Fitting a minibinder to a DUF2255 family protein

This site mixes oily side chains, charged groups and exposed backbone, so a binder must bury nonpolar surface without stranding polar atoms. The target is a DUF2255 family protein from a Chloroflexota bacterium, possibly a single domain of it. Every structure and binding outcome here is computed, not measured.

Target: MEIETVSRDGVVHRTIIWIVADDRDAHVRSVRGARGRWYRELRDRPEGALILAGNRVPVRGVAASDAASIELVSDLLRAKYGHRSAASTESMLTPETLPTTLRLEPA

Starting 74-residue binder: SLEERLPALLRELRRARADPGASRETIRRIEREIGRVLKEMPDKEAAFRFIRRFASSDDADELRLSLEALAQAQ

Predicted structure:
Amino acid sequence: MEIETVSRDGVVHRTIIWIVADDRDAHVRSVRGARGRWYRELRDRPEGALILAGNRVPVRGVAASDAASIELVSDLLRAKYGHRSAASTESMLTPETLPTTLRLEPA
Amino acid sequence: SLEERLPALLRELRRARADPGASRETIRRIEREIGRVLKEMPDKEAAFRFIRRFASSDDADELRLSLEALAQAQ
């Protein structure tokens, strides 16, 4: 799945992301930590979109960097991706990535 | 119903993407129909309930593409 974000200059970017969810919420995290372009753009302008099979679904990014949310999202990442790529999953669990945890809400 | 159509279309898309004989035009047709169903949804919360279900899925093609993209982001 991709996320669509907009730069300060109005340039639209689409980036392939890892997304996880439970019955309540959907979450994303930047593998590049706070330097990730889509993360910085969504922090500056929280109105973005998820791209589902080429179709825009408007979303809003909300910080979810409390300890409980970080732990939940880390558990969901391990459950969804861990058995397929332990190395890639571990790259999403580094201290640099954890504070970039966002909840996505309907816009 | 719209709630039944969207999961069925996503299963059809998954099958088409996994089939090496499937045409790009077939895949685009399914993608367009998904977009039509999303637009017909009664509210944004209904569409987002489906997004959460899709995001929690163990869809092998979505998982493979996501892993490849993450590796490239390194």

Each design modifies the reference, the best binder so far. Changes are always to the binder, and the residues it touches belong to the target.

1. Problem: Binder Lys44, in helix 3, contacts target Pro106 and Ala107, while Ser66, in helix 4, hydrogen-bonds through backbone to Trp18. If we change lysine 44 and serine 66 to methionine, do we lose affinity? Solution: Yes, predicted affinity falls. Met66 meets Trp18 and Tyr81, and Met44 moves to Val57. The new packing may not repay the lost hydrogen bonds, including lysine's to the Ala107 backbone.

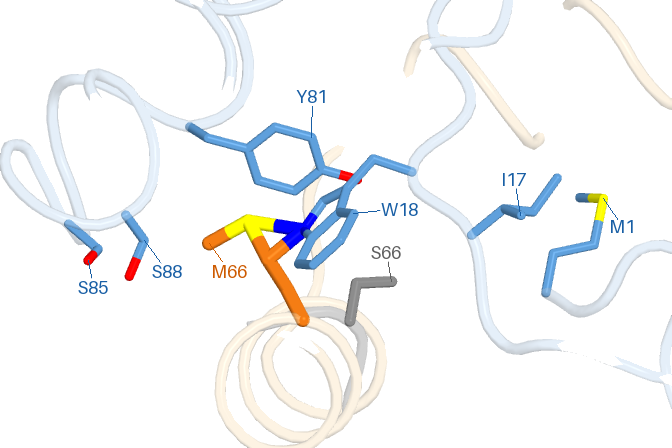
Serine 66 to methionine near target Trp18 and Tyr81, with the old side chain gray, the new orange and target residues blue. In every panel, a dashed line is a polar contact in that particular model; only those that persist from model to model count as bonds in the text.

2. Problem: Binder Leu10 grazes target Leu52, Phe50 rests on it, and Arg52 lies against Ala21, Arg24 and Asp25. Is changing leucine 10 to arginine, phenylalanine 50 to leucine and arginine 52 to lysine expected to increase affinity? Solution: No; a decrease is expected. Lys52 keeps similar partners, but positions 10 and 50 disengage, perhaps leaving oily Leu52 less covered.

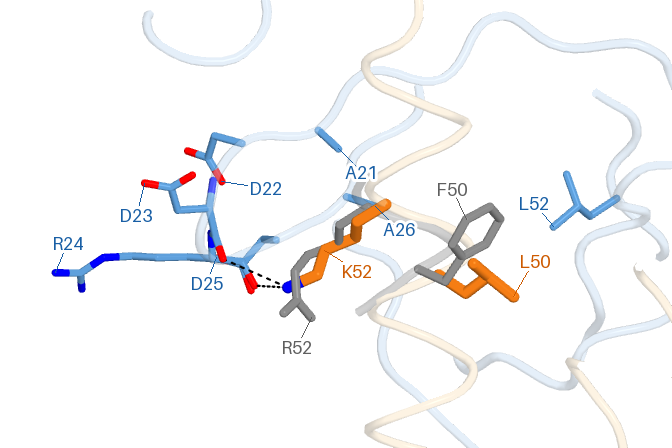
Arginine 52 to lysine and phenylalanine 50 to leucine, with target Arg24, Asp25 and Leu52.

3. Problem: Binder Gly35 skims target Asn55, and Leu63 leans on Tyr81 and Arg84. Could glycine 35 to valine, lysine 44 to phenylalanine, arginine 52 to serine and leucine 63 to alanine boost binding? Solution: No, predicted binding drops sharply, and no reliable arrangement emerges. Shortening two contacting side chains may contribute.

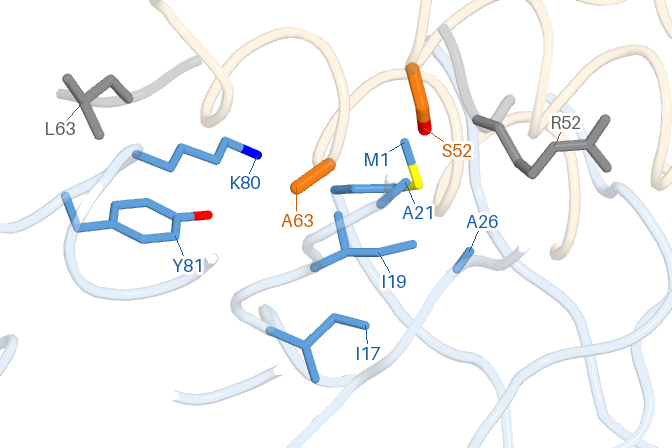
Arginine 52 to serine and leucine 63 to alanine, overlaid on the earlier pose, with target Ala21 and Tyr81.

4. Problem: Binder Arg17 brushes target Ala53, and loop residue Leu67 touches Trp18 and Ser85. Can you tell whether arginine 17 to valine and leucine 67 to asparagine damage the interface? Solution: Predicted binding holds, and the reference stays. Val17 makes no lasting contact, while Asn67 hydrogen-bonds to Ser85, possibly offsetting the lost packing.

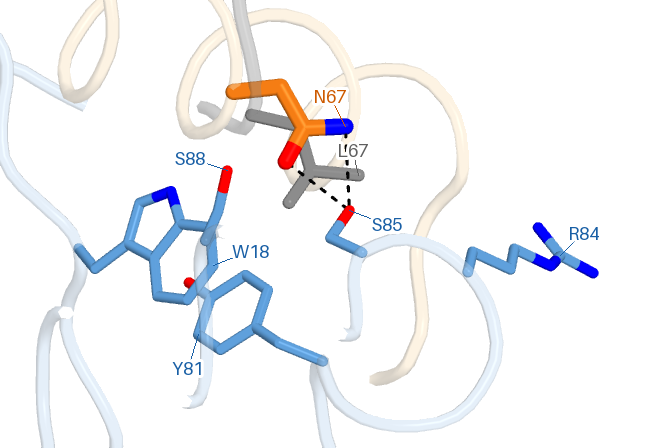
Leucine 67 to asparagine, with target Trp18 and Ser85.

5. Problem: Binder Glu31, in helix 2, meets target Ala53 and Asn55, and Leu38 grazes Leu52, Asn55 and Val57. Phe48 covers Ala26, Val59, Leu104, Glu105 and Pro106. Categorise glutamate 31 to aspartate, leucine 38 to isoleucine and phenylalanine 48 to proline: enhancing, reducing or neutral. Solution: Strongly affinity-reducing in the prediction, with no dependable complex. Proline is the chief suspect, since it removes a broad aromatic contact and can disrupt helix 3.

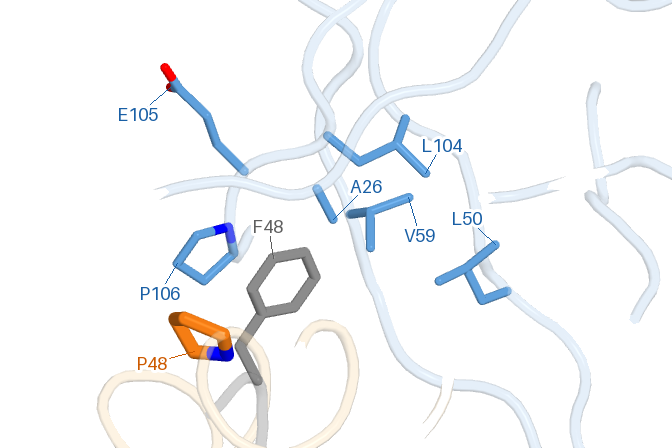
Phenylalanine 48 to proline, with target Val59, Leu104 and Pro106.

6. Problem: Binder Leu70, in the tail, touches target Trp18, Val31 and Ser88, while Leu38 makes only glancing contact. If we change leucines 38 and 70 to glutamine, do we lose affinity? Solution: Yes, predicted affinity falls. Gln38 hydrogen-bonds to the Arg56 backbone, but Gln70 keeps only Val31. Polar amides may suit these oily surroundings poorly.

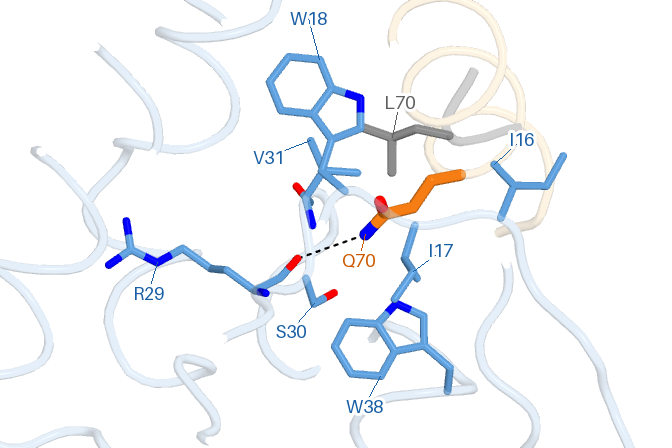
Leucine 70 to glutamine, with the old binder overlaid on the new pose, near target Trp18 and Val31.

7. Problem: Binder Glu31 rests on target Ala53, and Lys44 holds the target's C-terminal end. Should glutamate 31 to glutamine and lysine 44 to leucine increase affinity? Solution: No; a decrease is expected. Gln31 preserves its contacts, but Leu44 hardly reaches Pro106 and Ala107. As with methionine, the missing amine may be the cost.

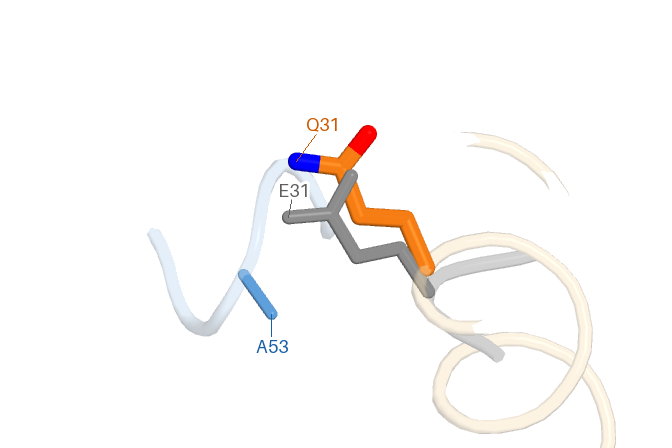
Glutamate 31 to glutamine, with target Ala53.

8. Problem: Binder Ala55, in helix 3, sits on target Ile19 and makes a backbone hydrogen bond to Lys80. Could alanine 55 to glutamine, arginine 17 to tyrosine and phenylalanine 48 to histidine boost binding? Solution: No, predicted binding falls steeply, with no trustworthy placement. Histidine may be too polar for the patch around Val59, and glutamine may crowd Ile19.

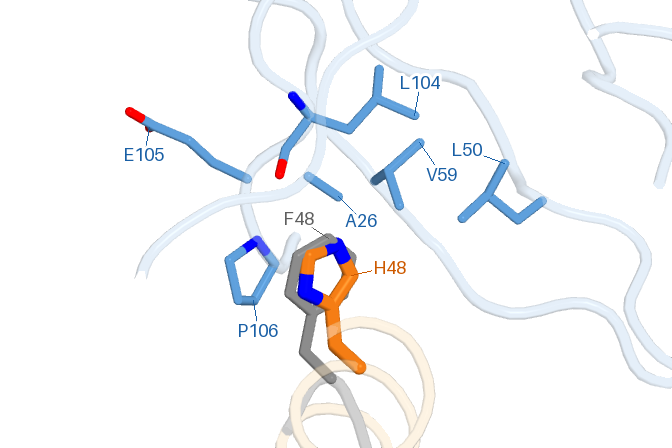
Phenylalanine 48 to histidine, with target Val59, Leu104 and Pro106.

9. Problem: Binder Asp58, in the loop before helix 4, has no stable partner, and Ala60 brushes target Arg84. Do aspartate 58 to isoleucine and alanine 60 to proline damage the interface? Solution: No, predicted binding benefits, and this becomes the reference. Ile58 nestles against Lys80, Tyr81 and Arg84, probably using the ring and the nonpolar stems of the charged residues. Pro60 has no steady contact but may stiffen the start of the helix.

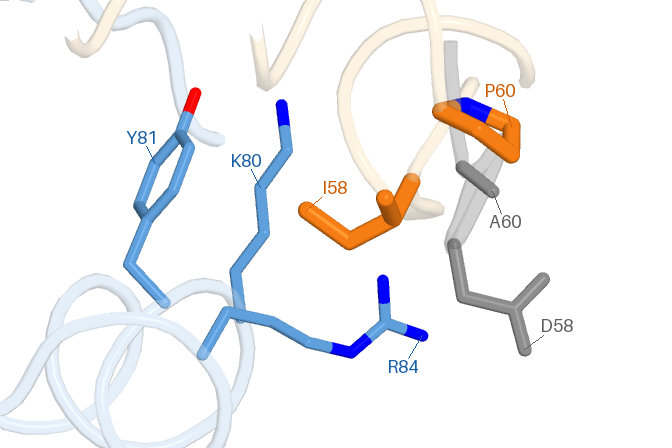
Aspartate 58 to isoleucine and alanine 60 to proline, with target Lys80, Tyr81 and Arg84.

10. Problem: Binder Ile58 and Phe50 both pack against the target, while Leu38 and Leu67 touch it lightly. How would you categorise leucine 38 to alanine, phenylalanine 50 to tyrosine, isoleucine 58 to threonine and leucine 67 to methionine? Solution: Strongly affinity-reducing, as modelled, with no credible pose. Hydroxyls at two nonpolar contacts could be costly, though no change is isolated.

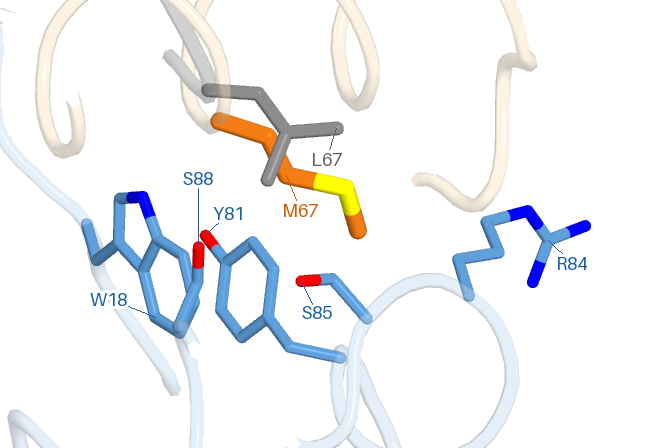
Leucine 67 to methionine, with target Trp18, Ser85 and Ser88.

11. Problem: Binder Arg52 faces the target loop containing Asp22, Asp23 and Asp25. If we change arginine 52 to aspartate, leucine 10 to methionine and glutamate 31 to glutamine, do we lose affinity? Solution: Yes, predicted affinity plunges, and the binder's placement becomes uncertain. The acidic loop plausibly repels another carboxylate.

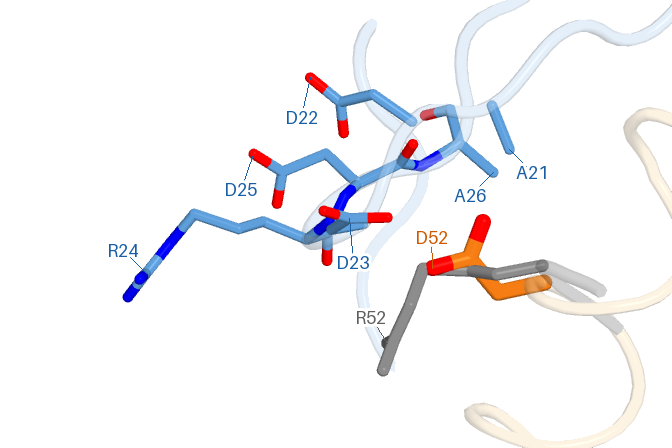
Arginine 52 to aspartate, with target Asp22, Asp23 and Asp25.

12. Problem: Binder Lys44, Phe50, Arg52 and Leu63 touch target Ala107, Leu52, Asp25 and Tyr81, respectively. Are lysine 44 to leucine, phenylalanine 50 to leucine, arginine 52 to alanine and leucine 63 to arginine expected to increase affinity? Solution: No; a large decrease is expected. All four contacts fade or vanish, and binder Phe54 loses Met1, suggesting a broadly loosened interface.

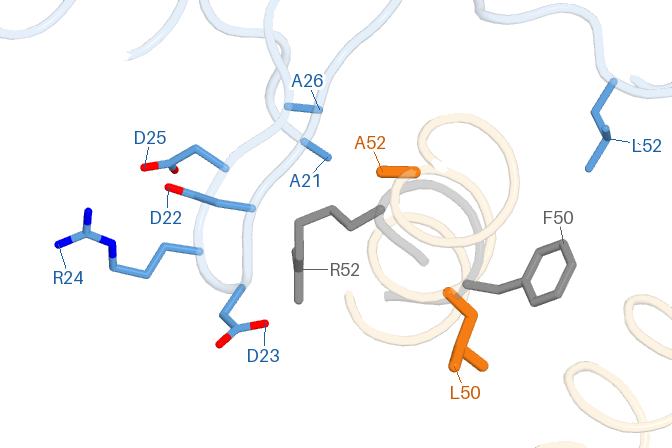
Arginine 52 to alanine and phenylalanine 50 to leucine, with target Ala21, Asp25 and Leu52.

13. Problem: Binder Glu31 makes a backbone hydrogen bond to target Asn55, and Ala73, in the tail, skims Val31 and Arg32. Could glutamate 31 to isoleucine and alanine 73 to histidine boost binding? Solution: No, predicted binding weakens greatly. Ile31 keeps Ala53, binder Gly35 takes over the bond to Asn55, and His73 finds no partner. These modest differences do not explain so large a drop.

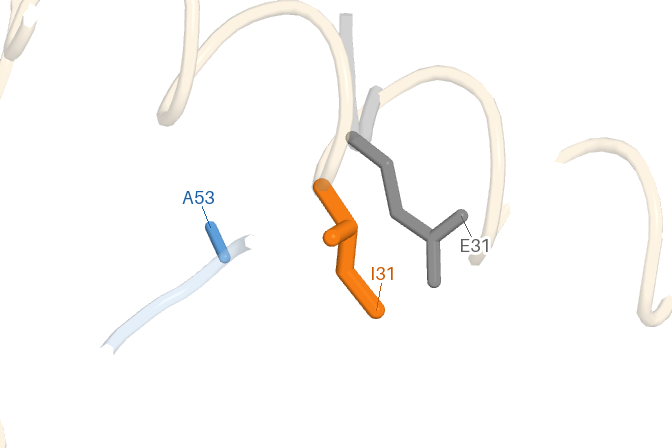
Glutamate 31 to isoleucine, with the old binder overlaid on the new pose, beside target Ala53.

14. Problem: Binder Ile51 touches target Leu52 and Val57, Ser56 grazes Ala21, and Leu70 covers Trp18 and Val31. Does changing isoleucine 51, serine 56 and leucine 70 to alanine damage the interface? Solution: No, predicted binding improves, giving a new reference. The alanines touch Val57, Ala21 and Trp18, respectively, and binder Arg52 gains a hydrogen bond to the Asp22 backbone. Small nonpolar side chains may let helix 3 and the tail settle closer.

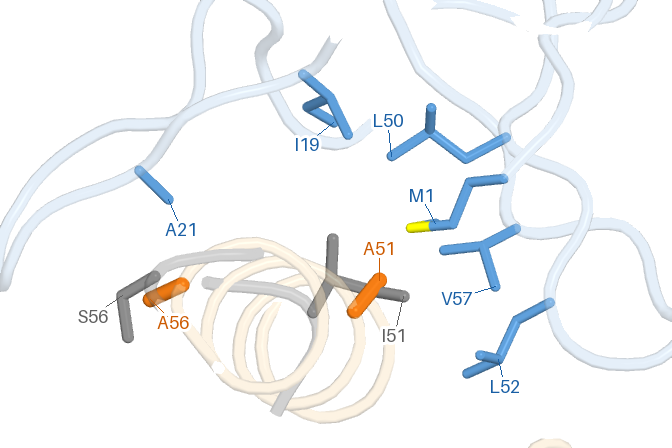
Isoleucine 51 and serine 56 to alanine, with target Ala21, Leu52 and Val57.

15. Problem: Binder Leu63 now contacts target Lys80, Tyr81 and Arg84, Ala73 meets Arg32, and Arg53 has no steady partner. Categorise arginine 53 to lysine, leucine 63 to serine and alanine 73 to proline. Solution: Affinity-reducing, by prediction. None of the new residues holds a contact, and binder Ser66 releases Ile17 and Trp18. Leu63 may have been steadying helix 4.

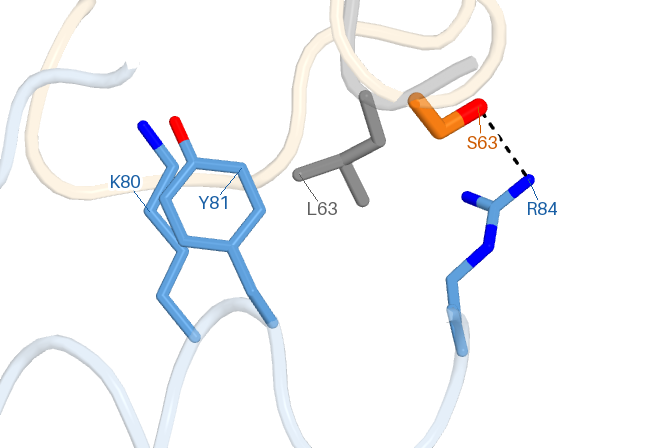
Leucine 63 to serine, with target Lys80, Tyr81 and Arg84.

16. Problem: Binder Leu67 touches target Trp18, Arg84 and Ser85, Ala73 touches Arg32, and Arg11 and Met41 lack stable contacts. If we change arginine 11 to glutamate, methionine 41 to leucine, leucine 67 to glycine and alanine 73 to proline, do we lose affinity? Solution: No, predicted affinity rises, and this becomes the reference. The pose shifts, the Gly67 backbone hydrogen-bonds to Ser88, and Pro73 settles on Val31 and Trp38. Glu11 and Leu41 remain unengaged. Pro73 found no partner in design 15, so its fit may depend on glycine's flexibility or on keeping Leu63.

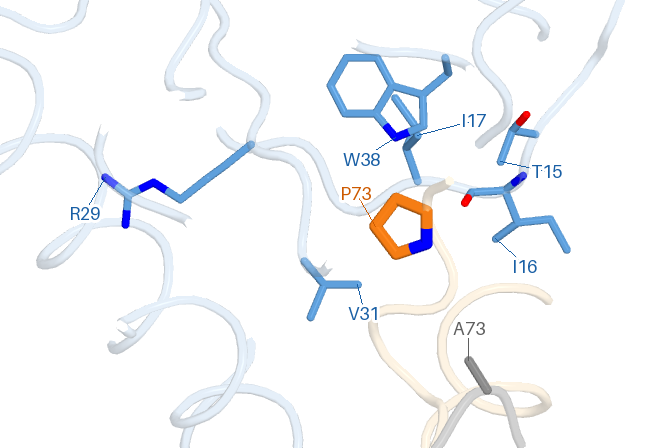
Alanine 73 to proline, with the old binder overlaid on the new pose, near target Val31 and Trp38.

17. Problem: Binder Leu65 rests on target Ile16, and Pro73 on Val31 and Trp38. Should leucine 65 to tyrosine and proline 73 to arginine increase affinity? Solution: No; little change is expected, and the reference stays. Tyr65 keeps Ile16, while Arg73 only brushes Thr15 and Arg32. A new backbone hydrogen bond from binder Gln72 to Arg32 may compensate.

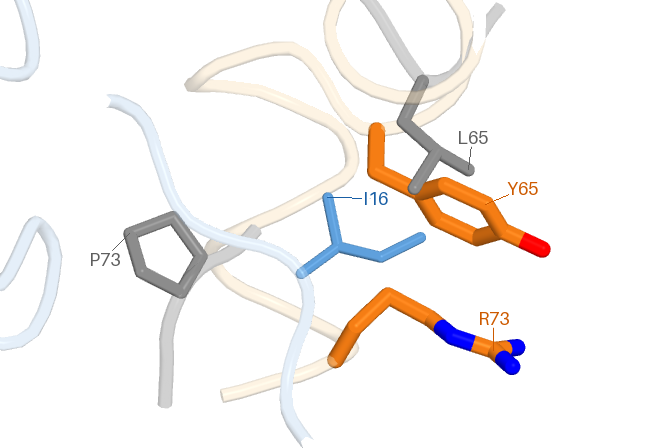
Proline 73 to arginine and leucine 65 to tyrosine, with target Ile16.

18. Problem: Binder Phe54 covers target Met1, Leu52 and Ala53, Leu63 touches Arg84, and Arg17 and Glu45 graze Ala53 and Pro106, respectively. Could arginine 17 to methionine, glutamate 45 to aspartate, phenylalanine 54 to lysine and leucine 63 to aspartate boost binding? Solution: No, predicted binding declines sharply. The pose shifts, Asp45 meets Pro106, and Asp63 forms a salt bridge with Lys80 and a hydrogen bond to Tyr81. Met17 and Lys54 lack steady contacts. The polar gains probably cannot replace the lost nonpolar packing.

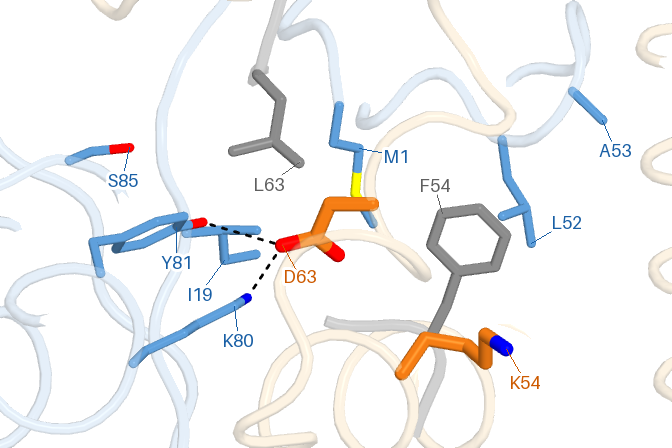
Phenylalanine 54 to lysine and leucine 63 to aspartate, with target Met1, Leu52, Lys80 and Tyr81.

The best binder overall is design 16, which also carries the changes from designs 9 and 14. It is predicted to bind far better than the start, with a confidently modelled interface.

Final sequence: SLEERLPALLEELRRARADPGASRETIRRIEREIGRVLKELPDKEAAFRFARRFAASIDPDELRLSGEAAAQPQ

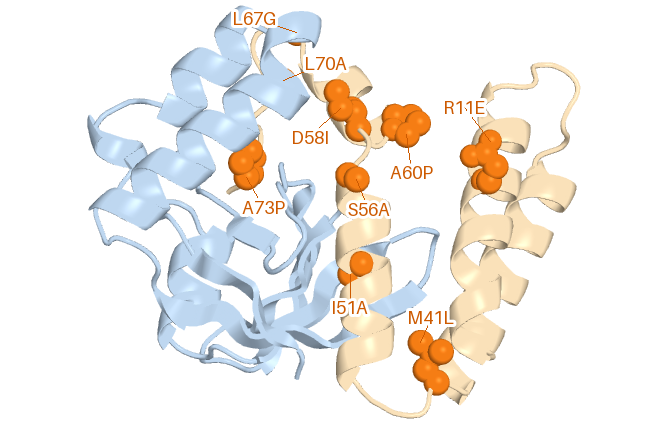
The final complex, with the target pale blue, the binder pale orange and side chains that differ from the start as orange spheres.

What does this target want? Because changes came in groups, each preference is an inference. On helix 3, the predictions favor binder Phe48 over target Val59, Leu104 and Pro106, and Phe50 and Phe54 around target Leu52, with small alanines at 51, 55 and 56. They favor binder Lys44 at the target's C-terminal end, Arg52 beside its acidic loop and Glu31 against its Ala53 and Asn55. Nonpolar binder Ile58 and Leu63 suit the target helix bearing Tyr81 and Arg84. In the binder's tail, Gly67 and Ala70 allow backbone hydrogen bonds to target Ser88 and Trp18, while positions 65 and 73 appear more tolerant.

The predictions disfavor polar replacements for the phenylalanines or Leu63, proline within helix 3, an acid at position 52 and nonpolar substitutes for Lys44.